Researcher: A phenylalanine on one of the target's helices lies amid the site, touched by residue after residue of the binder. The target is a bacterial cyclic nucleotide-binding domain-containing protein, and the binder is a 64-residue minibinder.

Target sequence: MKKKKDISGPLTRQMMKGDIVCAAGEHDSSLYIIHSGRLLVFVTDGTKVTPLAYLGEGEYIGELSFFDGEPRSAHVICVEDSTLIEIPVSEIQKQFPDWLVTMAKSITQKLRNSSELIRQKGIRKQNVETIKPLTIEEQRDYYRFLQGYLQDNPLSPHE

Starting binder: SFPEFIFMILARLLATYELLEKILNGDLSEEEIRELIRELERSRRRVRRYFRAFFRELEEEEEQ

The predicted pose of the binder on its target:
Amino acid sequence: MKKKKDISGPLTRQMMKGDIVCAAGEHDSSLYIIHSGRLLVFVTDGTKVTPLAYLGEGEYIGELSFFDGEPRSAHVICVEDSTLIEIPVSEIQKQFPDWLVTMAKSITQKLRNSSELIRQKGIRKQNVETIKPLTIEEQRDYYRFLQGYLQDNPLSPHE
Amino acid sequence: SFPEFIFMILARLLATYELLEKILNGDLSEEEIRELIRELERSRRRVRRYFRAFFRELEEEEEQ
């Protein structure tokens, strides 16, 4: 009897509400595709948790680090029980010619540079929708889950 | 297929980069920005539809 598998066998990730998929500053470069569930991308400043985007079925996360190898730029938490497909960075090297890998890295680096310039200049994108603020309970819970994750998965200052 | 998915993501990254560059340069009208946002949303829906079809194919193969 065959079990349902992801593209790469043991790369299917079963996650529960409250699980951290990745934390900012980590050097994990996998691409994640959401098979089911719902994720929140967020950042922190001290104990303040600021939501950036909700993502659901069929969407993907982590593409910037996947393409260019730079550390994660934000935290990601499951806000519902979720099934993710993890694609390790080695899959791009196996299936793509070197010029395409180089082009993806270049595009990604250019996007990061432009985003940083916008942030430094204080320019806000037109049509950026305001995401609903987190409740006090969500603020507390997501911060606690992130801190628990970081205790178990400490950030390396330099690798 | 996996290569098609990666190309779709790359296309969206390039379009996003070009939008950010135009915002930095001040070249777009408000209507032009809205149209680019609509195109990015259509692209996002296409990627989502592709993934759902791809997952259905994998499930059908497992039933064999």

Modeller: That is the target's Phe67. The binder's first helix runs past it and along the target helix bearing Leu111, while its second covers strands around Ile33 and Tyr60. All structures and outcomes here come from computer prediction, with nothing measured experimentally. Each candidate is compared with the template, the best design so far.

Researcher: The binder's Tyr17, in the first helix, rests against the target's Lys110, Leu111 and Ser114. What does Tyr17Trp do?

Modeller: Predicted binding is essentially unchanged, so tyrosine stays. Tryptophan still meets Lys110 and Leu111 and hydrogen-bonds to Ser114. Either ring seems to cover this patch adequately.

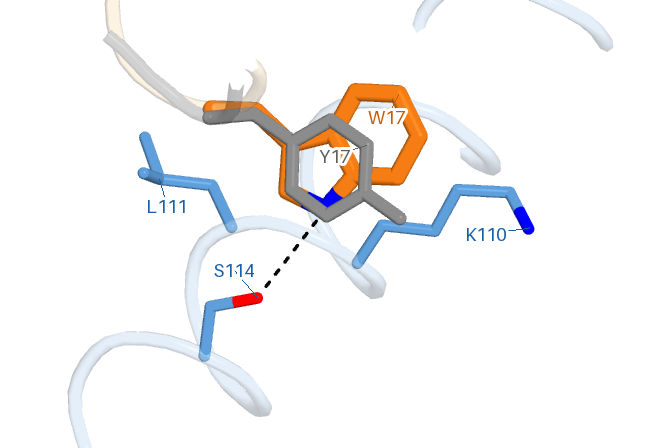
Tyr17Trp beside the target's Lys110, Leu111 and Ser114, with the old side chain gray, the new one orange and target residues blue. Each close-up shows one of several predicted models, with close polar atoms joined by dashes; only those that persist from model to model count as bonds in the text.

Researcher: On the binder's second helix, Arg52 forms a salt bridge with the target's Glu57. What about Arg52Phe?

Modeller: It makes little difference to predicted binding, and arginine remains. The ring lies against Glu57 and Gly58, while the binder's Arg48 gains a hydrogen bond to the Glu57 backbone. These may offset the lost charge pair.

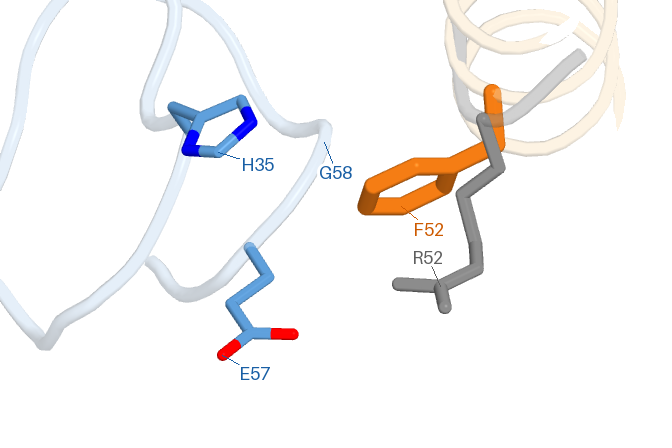
Arg52Phe with the target's His35, Glu57 and Gly58.

Researcher: The binder's Leu20, in the first helix, touches the target's Leu111, Ser114, Ser115 and Ile118. How does Leu20Tyr fare?

Modeller: Predicted binding is improved, and this candidate becomes the template. Tyrosine has the same partners, so the contacts alone don't explain the gain. A broad ring may cover the helix surface beside the small serines more fully.

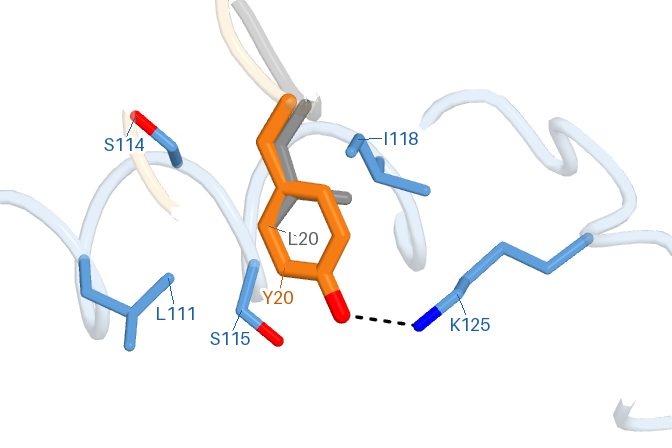
Leu20Tyr among the target's Leu111, Ser114, Ser115, Ile118 and Lys125.

Researcher: Earlier in that helix, Leu10 sits against the target's Phe67, Ala104 and Ile107. And Leu10Tyr?

Modeller: Predicted binding is about level, so leucine is retained. Tyrosine keeps Phe67 and Ala104 but exchanges Ile107 for Leu100, plausibly an even trade of hydrophobic contacts.

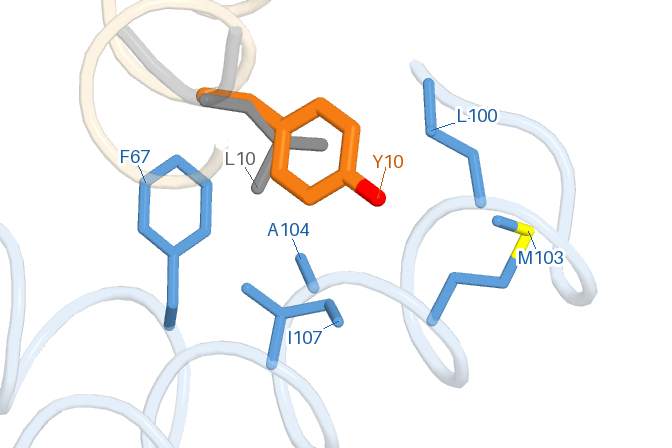
Leu10Tyr with the target's Phe67, Leu100, Met103, Ala104 and Ile107.

Researcher: Near that helix's far end, Ile23 contacts Ile123 in a target loop. Does Ile23Val matter?

Modeller: Predicted binding hardly moves, and the template stands. Valine still reaches Ile123, which suggests that isoleucine's extra carbon contributes little.

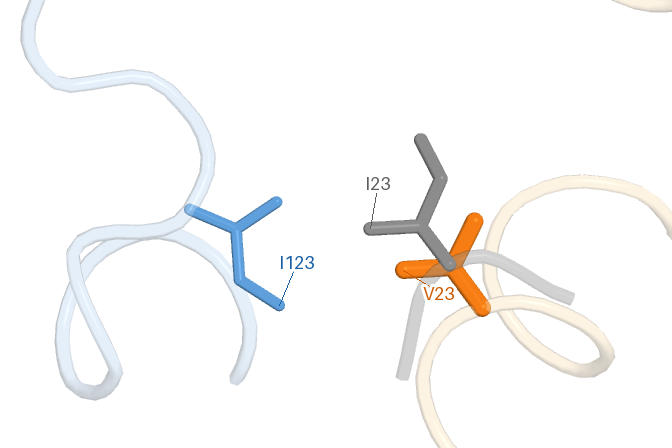
Ile23Val next to the target's Ile123.

Researcher: Consider Leu13Gln with Glu21Arg, both in the binder's first helix. Leu13 touches the target's Glu63, Leu64 and Phe67, and Glu21 hydrogen-bonds to its Ser114.

Modeller: The pair is predicted to stabilize the complex, and both mutations enter the template. Gln13 lies against Phe67 and Leu111 and hydrogen-bonds to the target's Thr108, while Arg21 has no lasting partner. Satisfying a hydroxyl amid hydrophobic residues could help, but the credit cannot be divided between the mutations.

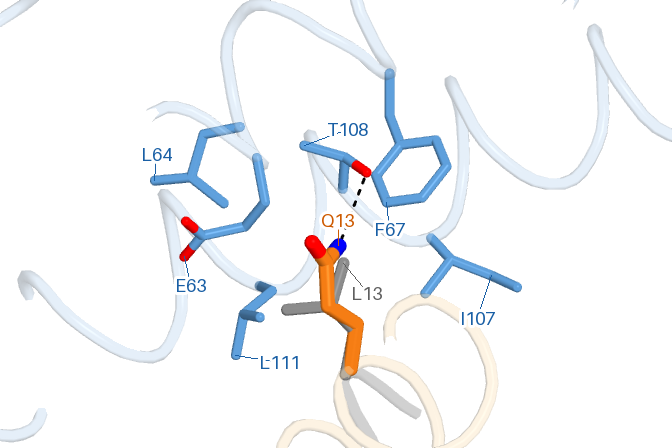
Leu13Gln with the target's Glu63, Leu64, Phe67, Ile107, Thr108 and Leu111.

Researcher: In the binder's second helix, Phe51 covers the target's strand residues Ile33 and Gly58. What happens with Phe51Leu?

Modeller: Predicted binding is weaker, so phenylalanine stays. Leucine touches the same residues, with some contacts shifting elsewhere. Glycine has no side chain, and a flat ring probably fills the space above it better.

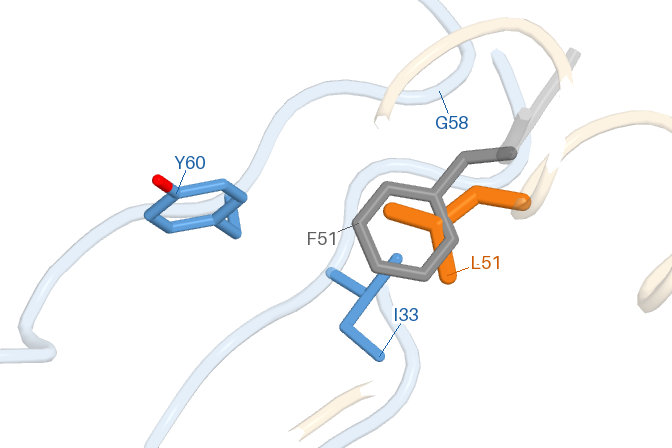
Phe51Leu by the target's Ile33, Gly58 and Tyr60.

Researcher: On that helix, Arg48 lies along the target's Gly58 and Glu59, while Leu58 has no persistent target contact. What of Arg48Gln with Leu58Glu?

Modeller: Together they are computed to be unfavorable, and neither is kept. Gln48 retains those neighbors and hydrogen-bonds to the target's Glu57 backbone, while the binder's Glu58 finds no steady partner. A more negative helix may suit this acidic patch less well, though either mutation could be responsible.

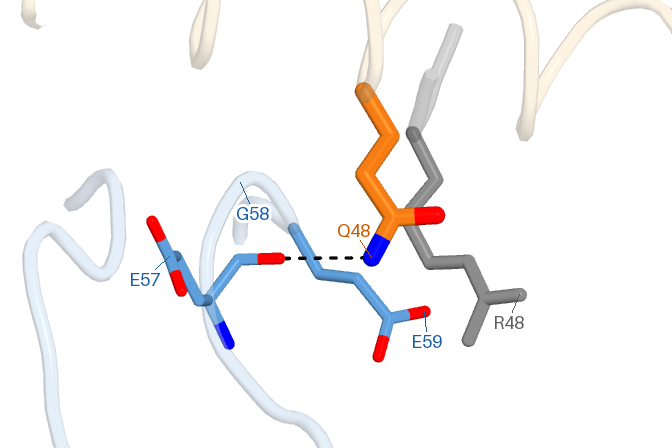
Arg48Gln alongside the target's Glu57, Gly58 and Glu59.

Researcher: Back at the binder's Tyr17, against the target's Lys110, Leu111 and Ser114, what does Tyr17Asp give?

Modeller: Predicted binding is sharply reduced, and the template keeps tyrosine. The candidate cannot be placed reliably on the target, so there are no contacts to interpret. Since tryptophan is tolerated, the position likely needs broad coverage that a short, charged side chain cannot supply, even near a lysine.

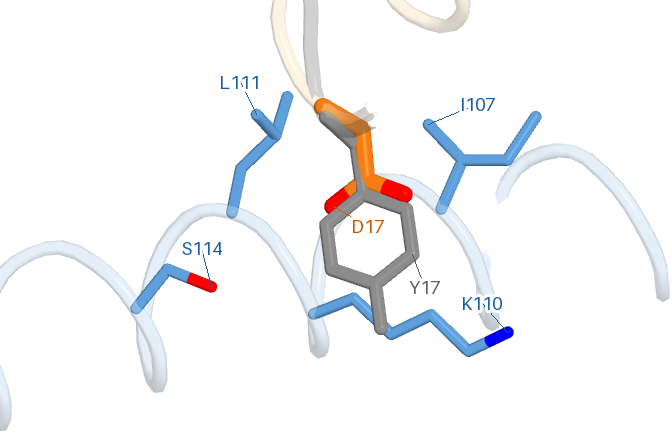
Tyr17Asp with the target's Ile107, Lys110, Leu111 and Ser114.

Researcher: Suppose Phe7Arg accompanies Phe51Leu. In the binder's first helix, Phe7 only grazes the target's Phe96 and Leu100, while Phe51 covers its Ile33 and Gly58.

Modeller: This candidate is predicted to destabilize the complex greatly and is set aside. Arg7 leans on Phe96, and Leu51 keeps the old partners. Phe51Leu alone costs less on the same template, so arginine appears to add harm, perhaps by bringing charge to a hydrophobic patch.

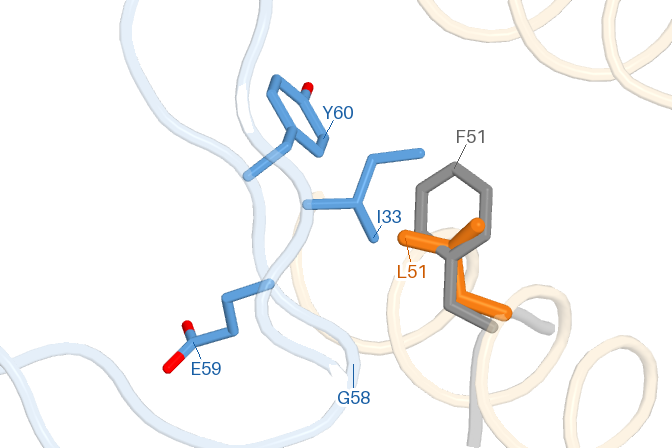
Phe51Leu with the target's Ile33, Gly58, Glu59 and Tyr60.

Researcher: The binder's Leu10 now touches the target's Phe67 and Ala104. How about Leu10Gln?

Modeller: Predicted binding is much weaker, so leucine remains. Glutamine sits against the same residues, and the binder's Leu14 loses the target's Ile107. Unlike Gln13, this amide gains no hydrogen bond to the target, so burying it is probably costly.

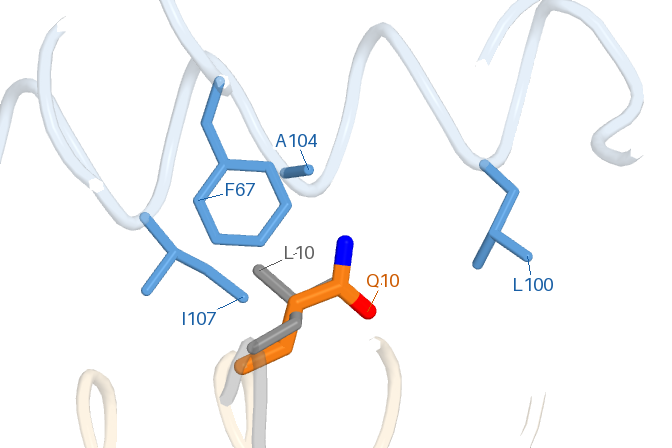
Leu10Gln amid the target's Phe67, Leu100, Ala104 and Ile107.

Researcher: In the binder's second helix, Val47 meets the target's Tyr60, and the binder's Glu59 brushes the target's His35. What follows from Val47Glu with Glu59Arg?

Modeller: Predicted binding is reduced, and both are dropped. Glu47 hydrogen-bonds to Tyr60, while Arg59 still only skims His35. The new bond may not repay taking a carboxylate out of water, but the two effects are not separated.

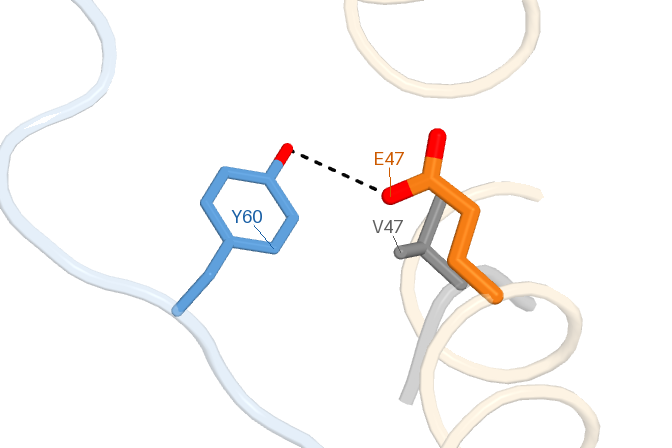
Val47Glu beside the target's Tyr60.

Researcher: At the start of the binder's first helix, Phe2 rests on the target's Ile87 and Glu91. What does Phe2Leu do?

Modeller: It is computed to be unfavorable, leaving the template as it is. Leucine keeps both partners and even adds the target's Pro10, while contacts elsewhere come and go. These changes offer no clear explanation, though the ring may cover more surface.

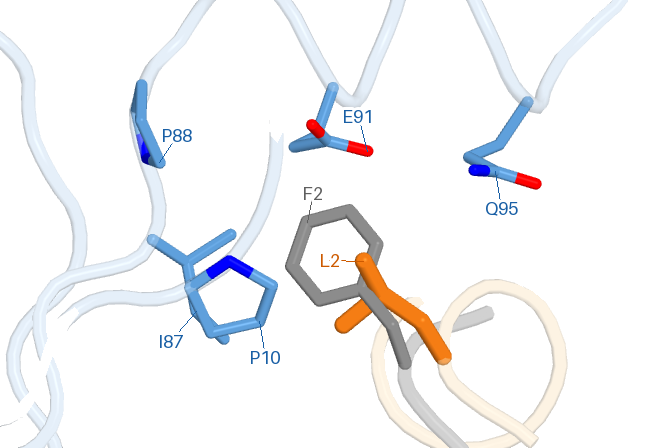
Phe2Leu with the target's Pro10, Ile87, Pro88, Glu91 and Gln95.

Researcher: What about Leu10Phe, where the binder's leucine meets the target's Phe67 and Ala104?

Modeller: Predicted binding is weaker, and leucine stays. The ring keeps those contacts and adds the target's Met103 and Ile107, so touching more is no guarantee. Tyrosine is tolerated on an earlier template, so bulk alone cannot explain this. The fit may depend on neighbors such as binder position 13, which differs between those templates.

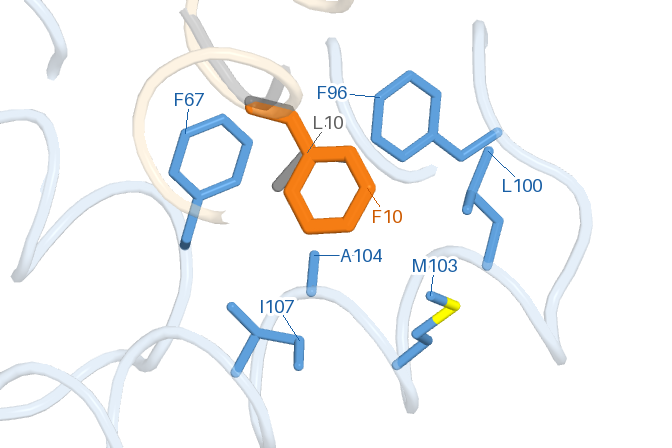
Leu10Phe among the target's Phe67, Phe96, Leu100, Met103, Ala104 and Ile107.

Researcher: The binder's Gln13 touches the target's Phe67 and Leu111 and hydrogen-bonds to Thr108. How does Gln13Met compare?

Modeller: The mutation is predicted to destabilize the complex, so glutamine is retained. Methionine contacts all those residues, plus Glu63 and Ile107, but the hydrogen bond is gone. Given their similar lengths, this suggests that glutamine's amide matters.

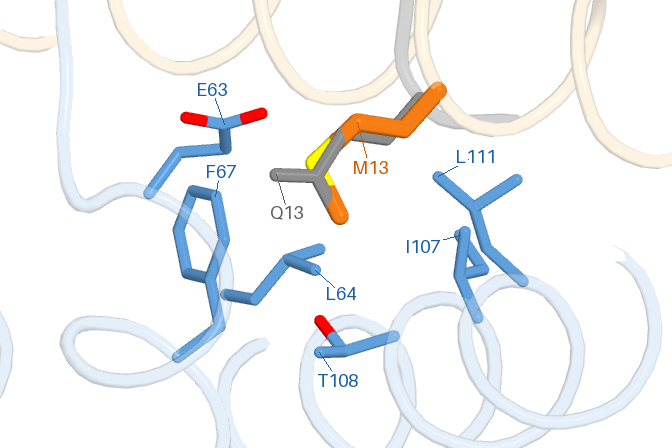
Gln13Met with the target's Glu63, Leu64, Phe67, Ile107, Thr108 and Leu111.

Researcher: Early in the binder's second helix, Ile37 touches Asn127 in a target loop. And Ile37Phe?

Modeller: Predicted binding is stronger, making this candidate the template. Phenylalanine keeps Asn127 and also reaches Ile123, Arg124 and Val128. The larger ring likely gives the loop a hydrophobic surface to settle against.

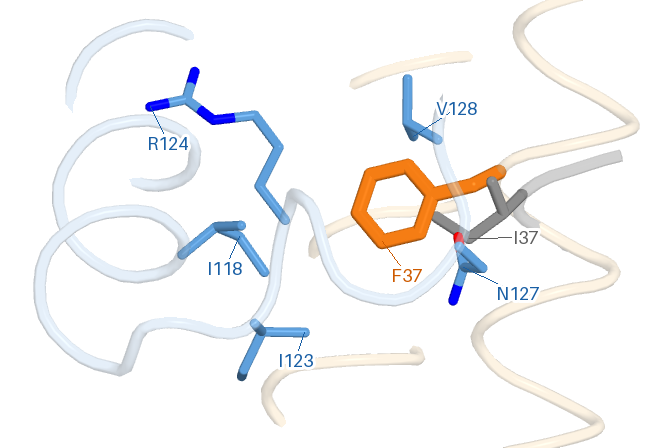
Ile37Phe with the target's Ile118, Ile123, Arg124, Asn127 and Val128.

Researcher: Further along that helix, Phe54 makes no consistent contact with the target. What does Phe54Trp bring?

Modeller: Predicted binding is much the same, so it is not adopted. Tryptophan reaches the target's Ile85, but this contact is apparently too peripheral to matter.

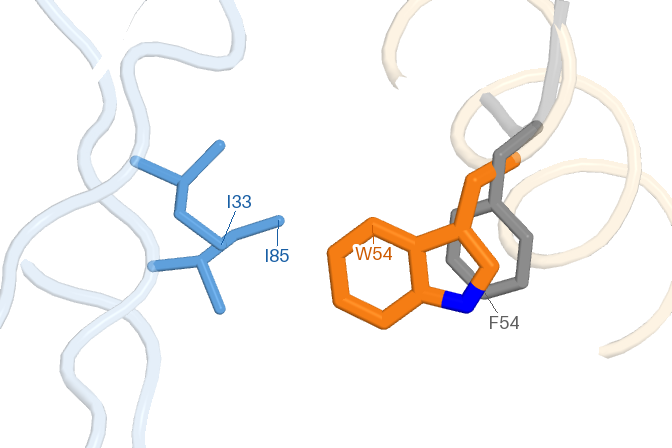
Phe54Trp near the target's Ile33 and Ile85.

Researcher: The binder's Phe7 makes glancing contact with the target's Phe96. What about Phe7Leu?

Modeller: Predicted binding is effectively unchanged, and phenylalanine stays. Leucine nestles against Phe96. Taken with the arginine result, this suggests that hydrophobic character matters more here than a ring does.

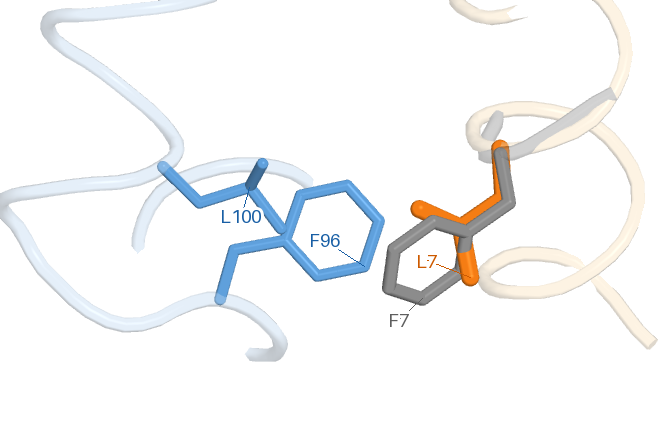
Phe7Leu by the target's Phe96 and Leu100.

Researcher: In the current template, Tyr17 still lies against the target's Lys110, Leu111 and Ser114. What does Tyr17Trp do in this setting?

Modeller: Again it is neutral for predicted binding, and tyrosine remains. Tryptophan touches Lys110 and Leu111 and hydrogen-bonds to Ser114, so the two rings seem interchangeable in both backgrounds.

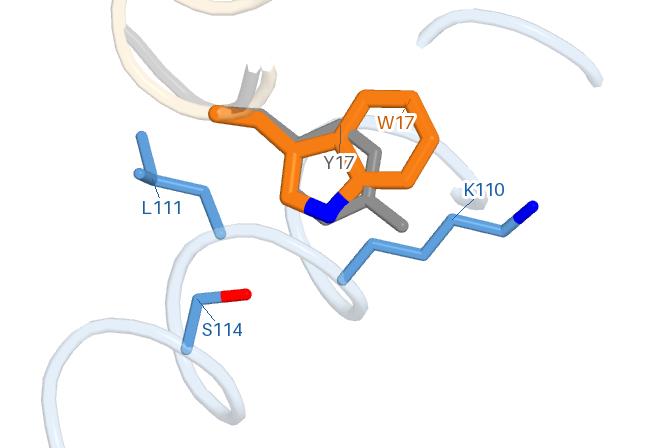
Tyr17Trp with the target's Lys110, Leu111 and Ser114.

Researcher: Which design comes out best overall?

Modeller: The template carrying Leu13Gln, Leu20Tyr, Glu21Arg and Ile37Phe. Its predicted binding is far stronger than the starting binder's, and its interface is modelled with confidence.

Final binder: SFPEFIFMILARQLATYELYRKILNGDLSEEEIRELFRELERSRRRVRRYFRAFFRELEEEEEQ

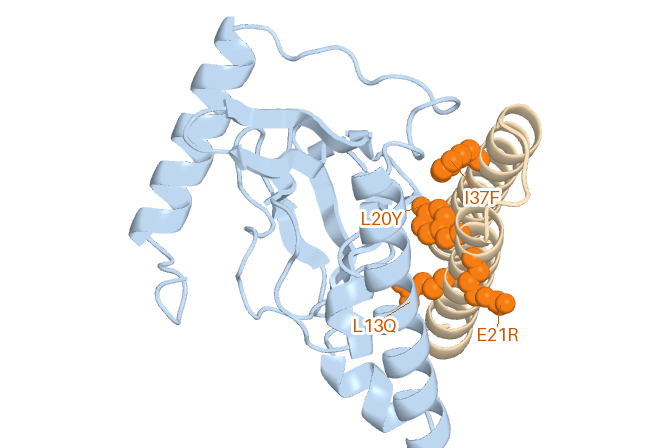
The whole final complex, with the target pale blue, the binder pale orange and side chains that differ from the start as orange spheres.

Researcher: So what does this target want from a binder?

Modeller: The predictions favor a mostly hydrophobic first helix with a well-placed polar residue. The binder's Ile6, Ile9 and Leu10 surround the target's Phe67, and Gln13 lies beside it, offering an amide to the target's Thr108. Aromatic rings suit binder positions 17 and 20 along the target's Leu111 helix. Phenylalanine is favored at position 2 against the target's Ile87, at 37 against the loop around its Ile123, and at 51 over its Ile33 and Gly58. The binder's Arg44, Arg48 and Arg52 face the target's Glu57 and Glu59, although the salt bridge from Arg52 appears replaceable.

The predictions disfavor aspartate at binder position 17, glutamine or phenylalanine at 10, methionine at 13, leucine at 2 or 51, and probably arginine at 7. Overall, they favor covering the target's hydrophobic surfaces closely and burying a polar group only where it has a partner.